The target is an ABM domain-containing protein from Arthrobacter, possibly just one domain of it: MRSSCWSDVPLPRKKPKLILEHATLTIRPDGHEAFLAAFPQIRAHLVASRGCRSVDLYPSVDREDVYLLRVAWDTLEDHTEVFPGSEHGRAVLAELQDHVQSLDIVHFGGVPVSTSA

The starting binder is a nanobody (VHH): EVQLVESGGGVVQPGGSLRLSCAASGFTLSNYNMYWYRQAAGIERELIASIYVNGKAFYVDSVKGRFTISRDNSENTMYLQMNSLRAEDTGLYYCAKVKGYGSFNFDEPYGDPDVWGQGTLVTVSS

A model of the two together, with the target as the first chain:
């Protein structure tokens, strides 16, 4: 990515905070190879989506059929309003249905809770 | 402007058939999971059928074998063919669009509807 795209407009004094999507994916029985083969296409759609900053996939160490998909968004609305109606969001949903039995999504703020004074 | 409009409800004898339509505007219907619900008087809405983006359909046991969900992408319309109708099928029938984000189970109906139609009334009486 070219850094000039991010600095063409003066940034606000306080930078926008990211929203973290945590999607726990339960993979269909015997579907792991097919899911992992499809994931580059899923990732490509996510990274092309408005407001998407990063996409990471982690296998569970406790459950062989589970992955965590973490997506950082500029705003909650980029994920919950814009993405589902976009070409990219529809493509991701269609791919997930073929490989994933279920997913559970929680959104978090991007600012850690501090305990230091 | 996202809308759903149901039609095709009416009065029919037990054992008869009706075909309900759910016309979508403001979005492409086949890009979302879509649900049919029914609501009898004094009872909570119950999910009865769904069609997923990949075309797979799900039915609750009480309608399985009698009802068929389908869609016509060229008309942007979903249908519910209801055969062998019974008195307990009487109610207000709604179609609903499911959110394209949120938690899902792709093997059984699960997920949050975000757009509803107004409903179409089906009365099965002798």
């Amino acid at each position: 990515m070219r850094s000039s795209c991010w600095s063409d407009v003066p940034l606000p004094r306080k930078k926008p905070k990211l929203i973290l999507e945590h999607a726990t994916l339960t993979i269909r029985p015997d579907g792991h190879e097919a899911f992992l083969a499809a994931f580059p296409q899923i990732r490509a759609h996510l990274v092309a989506s408005r407001g998407c900053r990063s996409v990471d996939l982690y296998p569970s160490v406790d459950r062989e059929d589970v992955y965590l998909l973490r997506v950082a968004w500029d705003t909650l609305e980029d994920h919950t309003e814009v993405f589902p109606g976009s070409e990219h969001g529809r493509a991701v949903l269609a791919e997930l249905q073929d490989h994933v039995q279920s997913l559970d999504i929680v959104h978090f703020g991007g600012v850690p809770v501090s305990t230091s004074a | 402007e996202v809308q759903l409009v149901e039609s095709g409800g009416g009065v029919v004898q037990p054992g008869g058939s009706l075909r309900l339509s759910c016309a979508a505007s403001g979005f492409t219907l086949s890009n979302y999971n879509m649900y049919w619900y029914r609501q009898a008087a004094g009872i909570e809405r119950e999910l009865i059928a769904s069609i997923y983006v990949n075309g797979k359909a799900f039915y609750v046991d009480s309608v399985k074998g009698r009802f068929t969900i389908s869609r016509d992408n060229s008309e942007n319309t979903m249908y519910l063919q209801m055969n062998s109708l019974r008195a307990e099928d009487t109610g207000l029938y709604y179609c609903a669009k499911v959110k394209g984000y949120g938690s899902f189970n792709f093997d059984e109906p699960y997920g949050d509807p975000d757009v509803w139609g107004q409903g179409t009334l089906v009365t099965v009486s002798s």

Numbering runs sequentially along each chain, with no antibody scheme. The target site combines a helical surface, including His79, Thr80, Pro84, Leu93, Leu96 and Gln97, with a strand running from Gln101 through Ile105 and a loop residue, Arg28. The nanobody's CDR3 hydrogen-bonds along that strand and reaches across to the helical surface, which CDR1 and CDR2 also touch. All structures and binding effects here, however plausible, are computed rather than measured.

Each candidate is made from the best design so far, which I call the parent sequence, and is compared with it.

With S103W and D107Q, the predicted association with the target deteriorates. In the parent sequence, binder Ser103 hydrogen-bonds to the backbone of target Ile105, while binder Asp107 forms a salt bridge with target Arg28 and a hydrogen bond with target Gln101. The candidate cannot be placed reliably. Losing the hydroxyl, adding bulk or removing the charge could each be responsible.

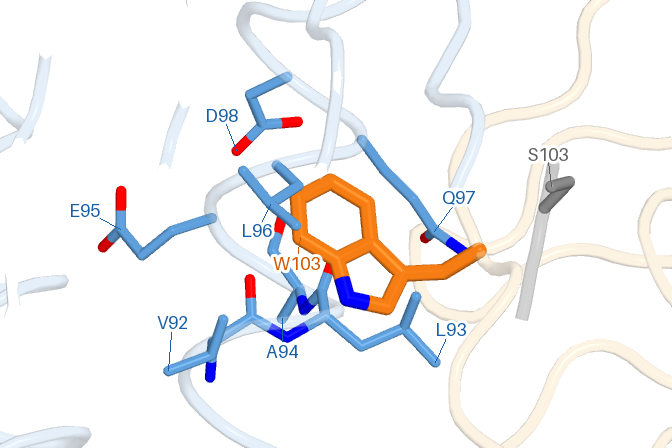
S103W laid onto the earlier design's pose, with the old side chain gray, the new one orange and target residues Val92 to Asp98 blue. Dashes in these pictures mark polar contacts in a single prediction; a bond that most other predictions lack is treated as absent in the text.

When it comes to N105D, modelled binding gets worse. Binder Asn105 rests against Ser102 on the target strand, and the aspartate version has no dependable pose. The two side chains are nearly the same shape, so I suspect the new negative charge or the loss of the amide's hydrogen-bond donor.

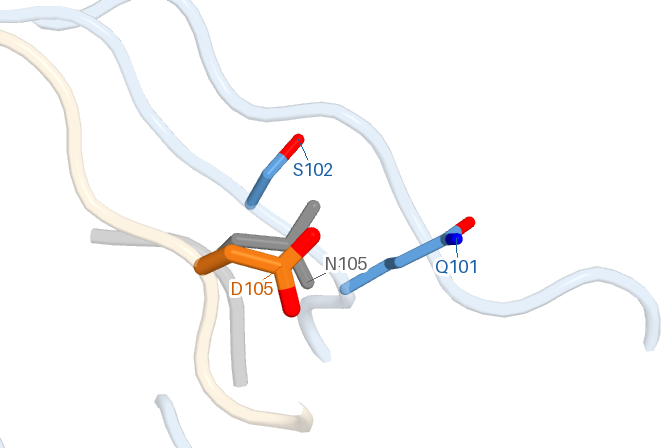
N105D beside target Gln101 and Ser102.

For F104S, the predicted call is reduced binding. Binder Phe104 lays its ring against target Leu93 and Leu103, and its backbone hydrogen-bonds to that of Leu103. The serine candidate's placement is uncertain, but a small polar hydroxyl is plausibly a poor neighbour for these leucines.

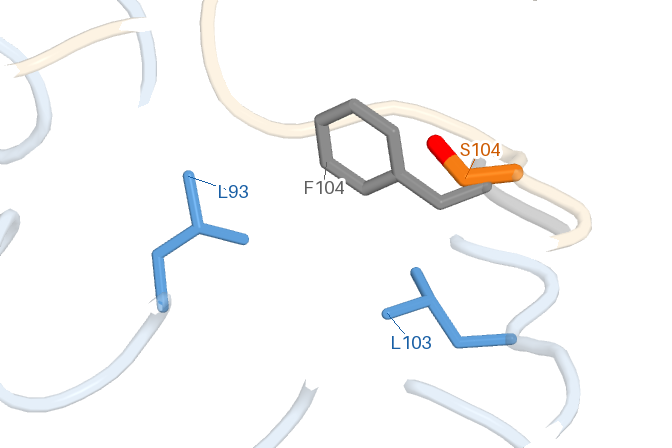
F104S with target Leu93 and Leu103.

As a result of N31Q, computed affinity decreases. Binder Asn31, in CDR1, only grazes target Arg90. Glutamine carries the same amide one methylene further out, and no trustworthy pose emerges for it. So faint a starting contact does not explain the loss.

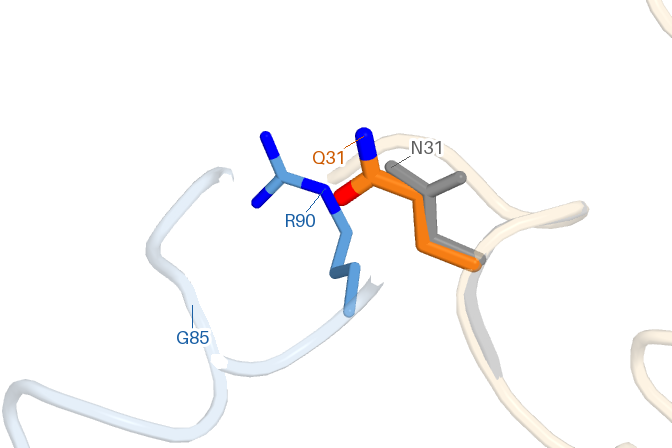
N31Q overlaid on the earlier design's pose, near target Gly85 and Arg90.

When F106S is introduced into the parent sequence, predicted binding declines. Binder Phe106 nestles among target Leu93, Leu96, Gln97, Val100 and Leu103, and pairs its backbone with that of target Gln101. Serine gives no reliable pose, and presumably cannot fill this largely hydrophobic space between helix and strand.

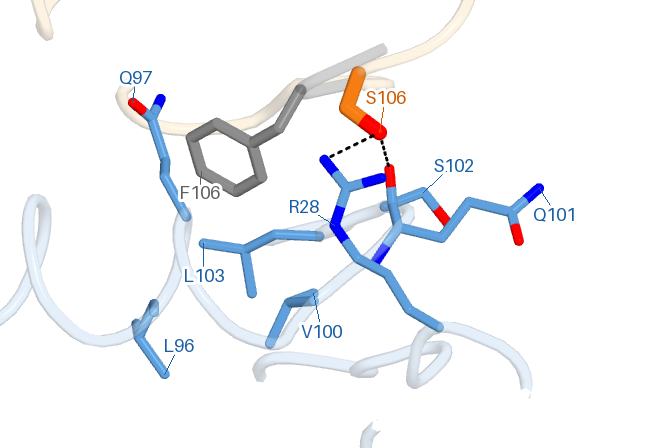
F106S among target Leu96, Gln97, Val100, Gln101 and Leu103.

The binder with S103L and D107Y is expected to bind less avidly than the parent sequence. Leucine lacks the hydroxyl that serine can offer the backbone of target Ile105, and tyrosine cannot replace aspartate's salt bridge to target Arg28. Either loss could matter, but the substitutions come together and the new contacts are uncertain.

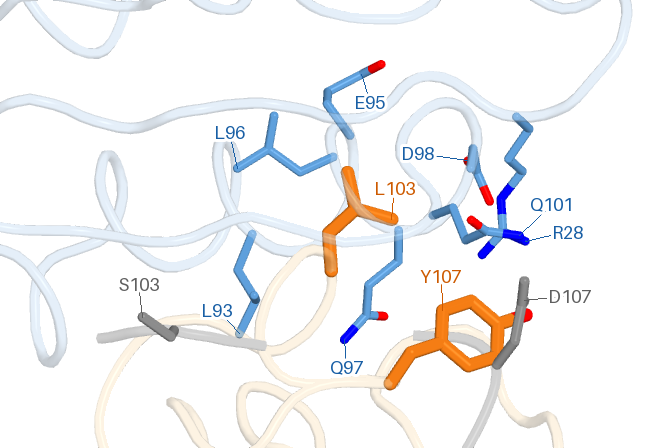
S103L and D107Y laid onto the earlier design's pose, with target Arg28, Leu93, Gln97 and Gln101.

With N31W, the modelled association weakens. A large indole replaces the small binder amide that brushes target Arg90, and the complex is no longer placed with confidence. Since glutamine also fares worse, this position may have little tolerance for anything longer than asparagine.

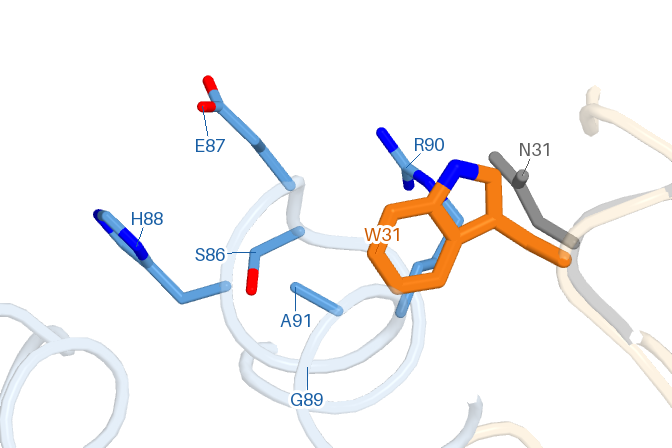
N31W overlaid on the earlier design's pose, alongside target Ser86 to Ala91.

As for Y32L, predicted binding gets worse. Binder Tyr32 in CDR1 leans on target Pro84, and aromatic faces generally pair well with proline rings. A branched leucine may not reproduce that fit, although there is no credible pose to check. The starting design is still the parent sequence.

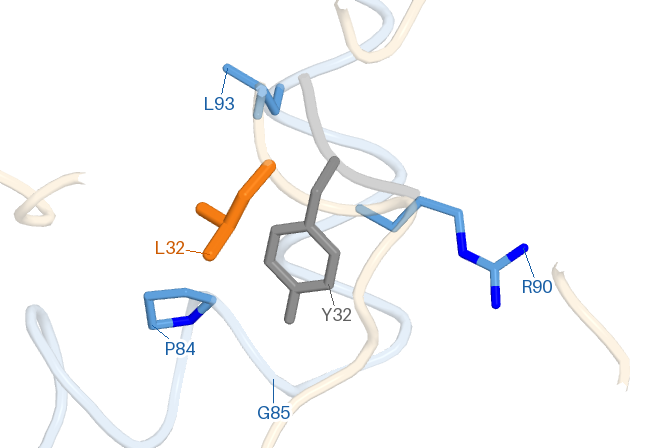
Y32L with target Pro84, Gly85, Arg90 and Leu93.

For F104G, the prediction is greatly enhanced binding. The binder gives up the ring's contacts with target Leu93 and Leu103 but keeps the backbone hydrogen bond to Leu103. Over in CDR2, binder Asn54 now touches target Gln97 and hydrogen-bonds to target Asp98. Removing the ring cannot be the whole explanation, because serine does that too and fares worse. My inference is that glycine's backbone freedom, or its complete lack of a side chain, lets the loops settle more closely. F104G is carried forward.

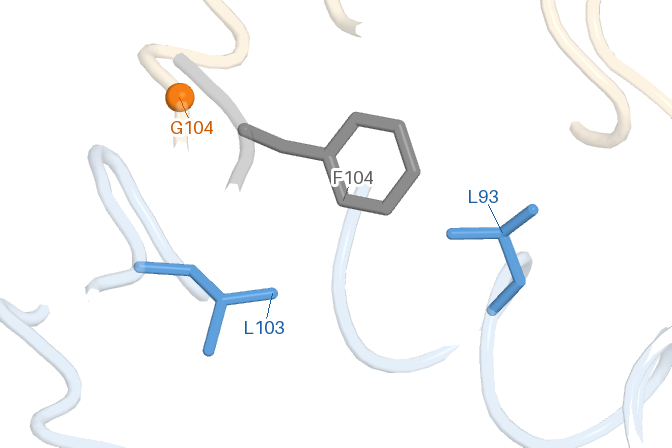
F104G next to target Leu93 and Leu103.

As a result of Y101S, predicted affinity drops. Binder Tyr101 lies against target Thr80, whereas serine touches target Pro84. Binder Tyr110 picks up target Leu93, but binder Tyr32 loses Pro84, and binder Val53 loses both its contact with target Ala94 and its backbone hydrogen bond to target Gln97. A small polar residue here seems to unsettle the neighbouring loops.

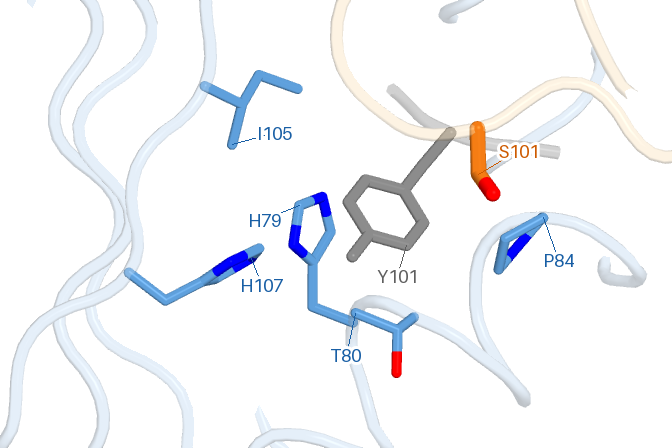
Y101S with target His79, Thr80 and Pro84.

When Y101F and G102T are introduced into the parent sequence, computed binding improves greatly. Where binder Tyr101 meets target Thr80, phenylalanine instead lies among target Phe83, Pro84, Gly89, Val92, Leu93 and Leu96. Binder residue 102 only skims target Leu103 and Ile105 as either glycine or threonine, and binder Phe106 stops packing against target Gln101. Dropping the hydroxyl may suit that greasy patch, and threonine may stiffen the loop, but the credit cannot be divided. Both substitutions are kept.

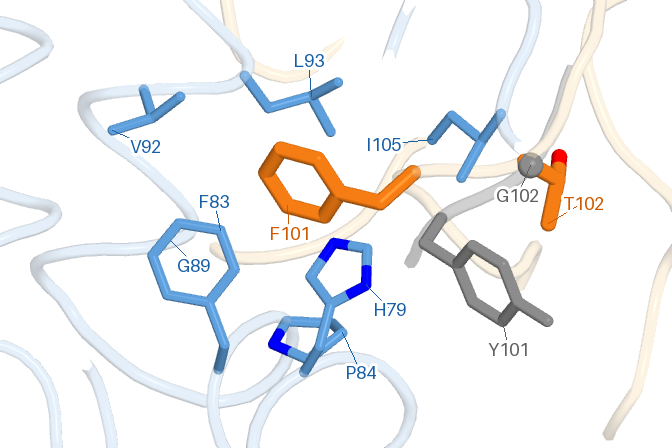
Y101F and G102T with target Phe83, Pro84, Val92, Leu93 and Ile105.

The binder with T102W is expected to bind far less avidly than the parent sequence. For all its size, tryptophan remains as marginal against target Leu103 and Ile105 as threonine. Its neighbour, binder Phe101, leaves target Phe83 and Gly89 and picks up His79, Thr80 and Ile105. The bulk may strain the loop without adding useful contact of its own.

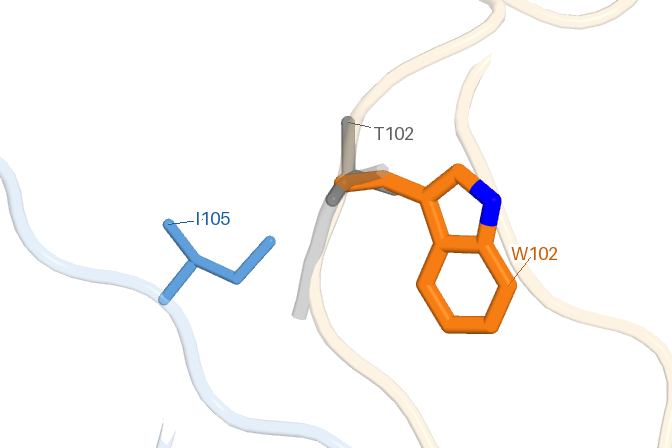
T102W beside target Ile105.

With F106W, the predicted association deteriorates sharply. Tryptophan touches the same target residues as phenylalanine (Leu93, Leu96, Gln97, Val100 and Leu103) and keeps the backbone hydrogen bond with Gln101. Binder Tyr110 even gains a hydrogen bond to target Gln97. These contacts do not explain the drop, though the larger ring might fit only with strain.

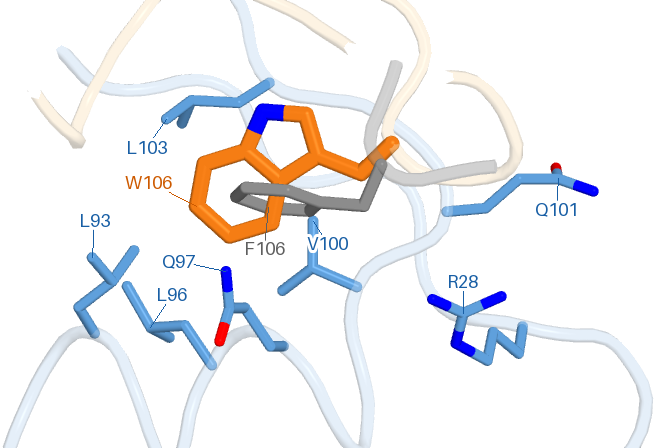
F106W among target Leu93, Leu96, Gln97, Val100 and Leu103.

When it comes to V53W with F106T, modelled binding gets much worse. Binder Val53 sits against target Leu93 and Ala94, with a backbone hydrogen bond to Gln97, while binder Phe106 fills the space between helix and strand. No reliable pose results. Tryptophan may crowd the helix, and threonine probably underfills the phenylalanine site, but their effects cannot be separated.

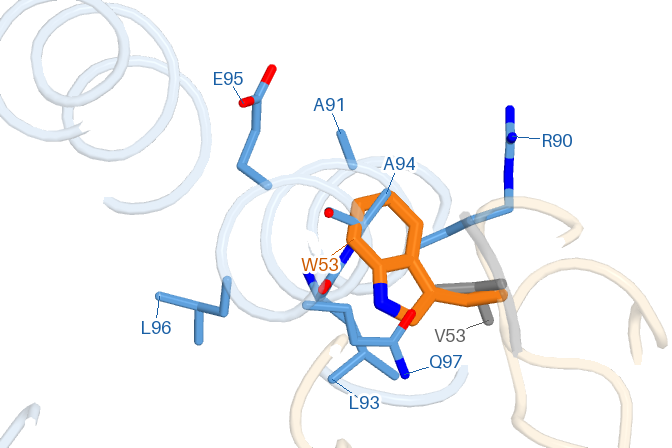
V53W laid onto the earlier design's pose, along target Arg90 to Gln97.

For F101V, the predicted call is enhanced binding. Valine contacts target His79, Thr80 and Pro84, giving up the rest of phenylalanine's hydrophobic patch. Binder Asn31 gains a hydrogen bond to the backbone of target Pro84, and binder Tyr110 gains one to target Gln97. Binder Phe106 trades target Leu93 for Gln101, and binder Tyr32 loses target Gly85. A ring is evidently dispensable here. A compact nonpolar side chain may let the other loops seat well, which polar serine does not achieve in its earlier background. This candidate becomes the parent sequence.

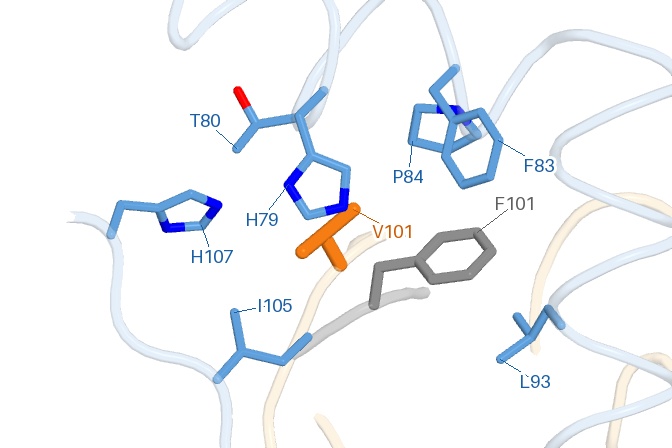
F101V with target His79, Thr80, Phe83 and Pro84.

As a result of F106A and D107L, computed affinity falls steeply. Alanine removes the binder ring that meets target Leu96, Gln97, Val100, Gln101 and Leu103, and leucine removes the charge that pairs with target Arg28. The candidate has no convincing placement, and either loss or both could be the cause.

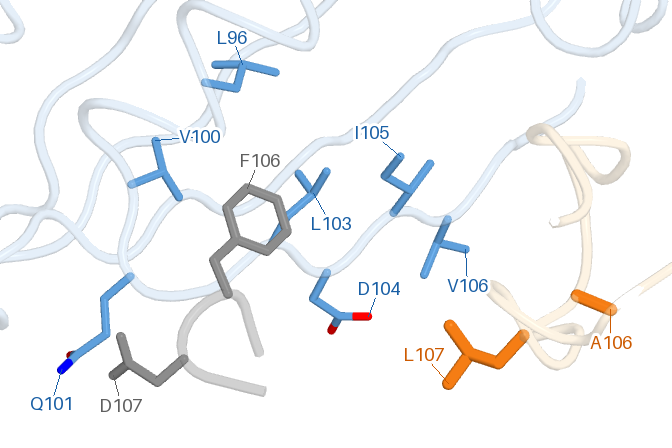
F106A and D107L overlaid on the earlier design's pose, with target Leu96, Val100, Gln101 and Leu103.

When F106S is introduced into the current parent sequence, predicted binding declines severely. As in the starting design, the binder cannot be positioned reliably without the ring that lies against target Leu96, Val100 and Leu103. Because this substitution comes alone, it suggests that the remodelled CDR3 still depends on that hydrophobic anchor.

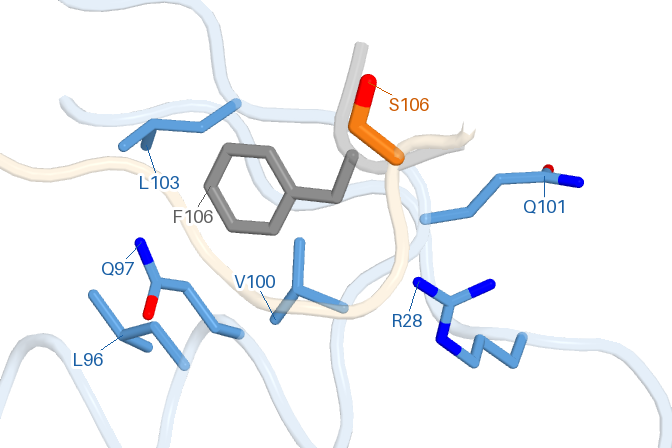
F106S laid onto the earlier design's pose, near target Leu96, Gln97, Val100 and Leu103.

The binder with G100E and S103T is expected to bind far less avidly than the parent sequence. Binder Gly100 hardly reaches target Pro84 and Leu93, whereas glutamate rests on Pro84. Binder Thr103 keeps serine's hydrogen bond to target Asp104 but loses the one to the Ile105 backbone. Binder Val53 gains target Arg90, and binder Thr102 pairs its backbone with that of target Ile105, yet binder Val101 comes away from target His79, Thr80 and Pro84. That displacement may outweigh the gains, though neither substitution can be singled out.

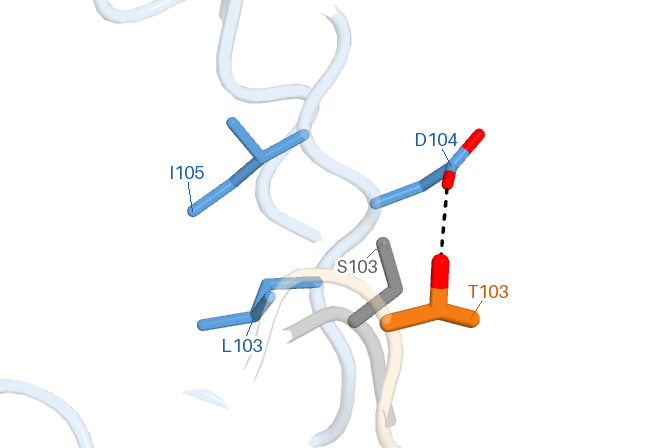
S103T beside target Leu103, Asp104 and Ile105.

The best design overall carries Y101V, G102T and F104G relative to the start, and is predicted to bind far better, with a confidently modelled interface: EVQLVESGGGVVQPGGSLRLSCAASGFTLSNYNMYWYRQAAGIERELIASIYVNGKAFYVDSVKGRFTISRDNSENTMYLQMNSLRAEDTGLYYCAKVKGVTSGNFDEPYGDPDVWGQGTLVTVSS

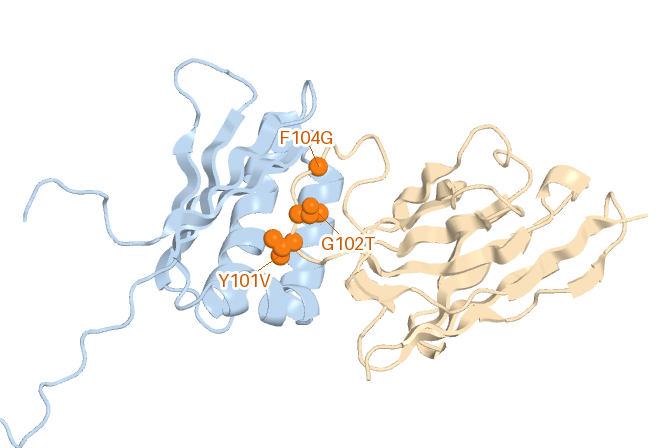
The whole final complex, with the target pale blue, the binder pale orange and the side chains that differ from the start as orange spheres.

For this target, the predictions favor a CDR3 that hydrogen-bonds along the strand and sets a phenylalanine at binder position 106 against target Leu96, Val100 and Leu103. Both serine and tryptophan do worse there. They favor glycine at binder position 104 and a compact hydrophobic residue such as valine at 101, facing target His79, Thr80 and Pro84. Threonine at binder position 102 is much preferred to tryptophan, though its advantage over glycine is never isolated.

Around that core, the predictions favor keeping binder Ser103 for target Asp104 and Ile105, and binder Asp107 for target Arg28, although both are tested only in paired substitutions. In CDR1 they favor Asn31 and Tyr32 near target Pro84. Binder Asn33, Val53, Asn54 and Tyr110 all hydrogen-bond to target Gln97 in the final model, so that network looks worth preserving. On the binder, the things to avoid are serine at 101, 104 or 106, aspartate at 105, and extra bulk at 31, 102 or 106.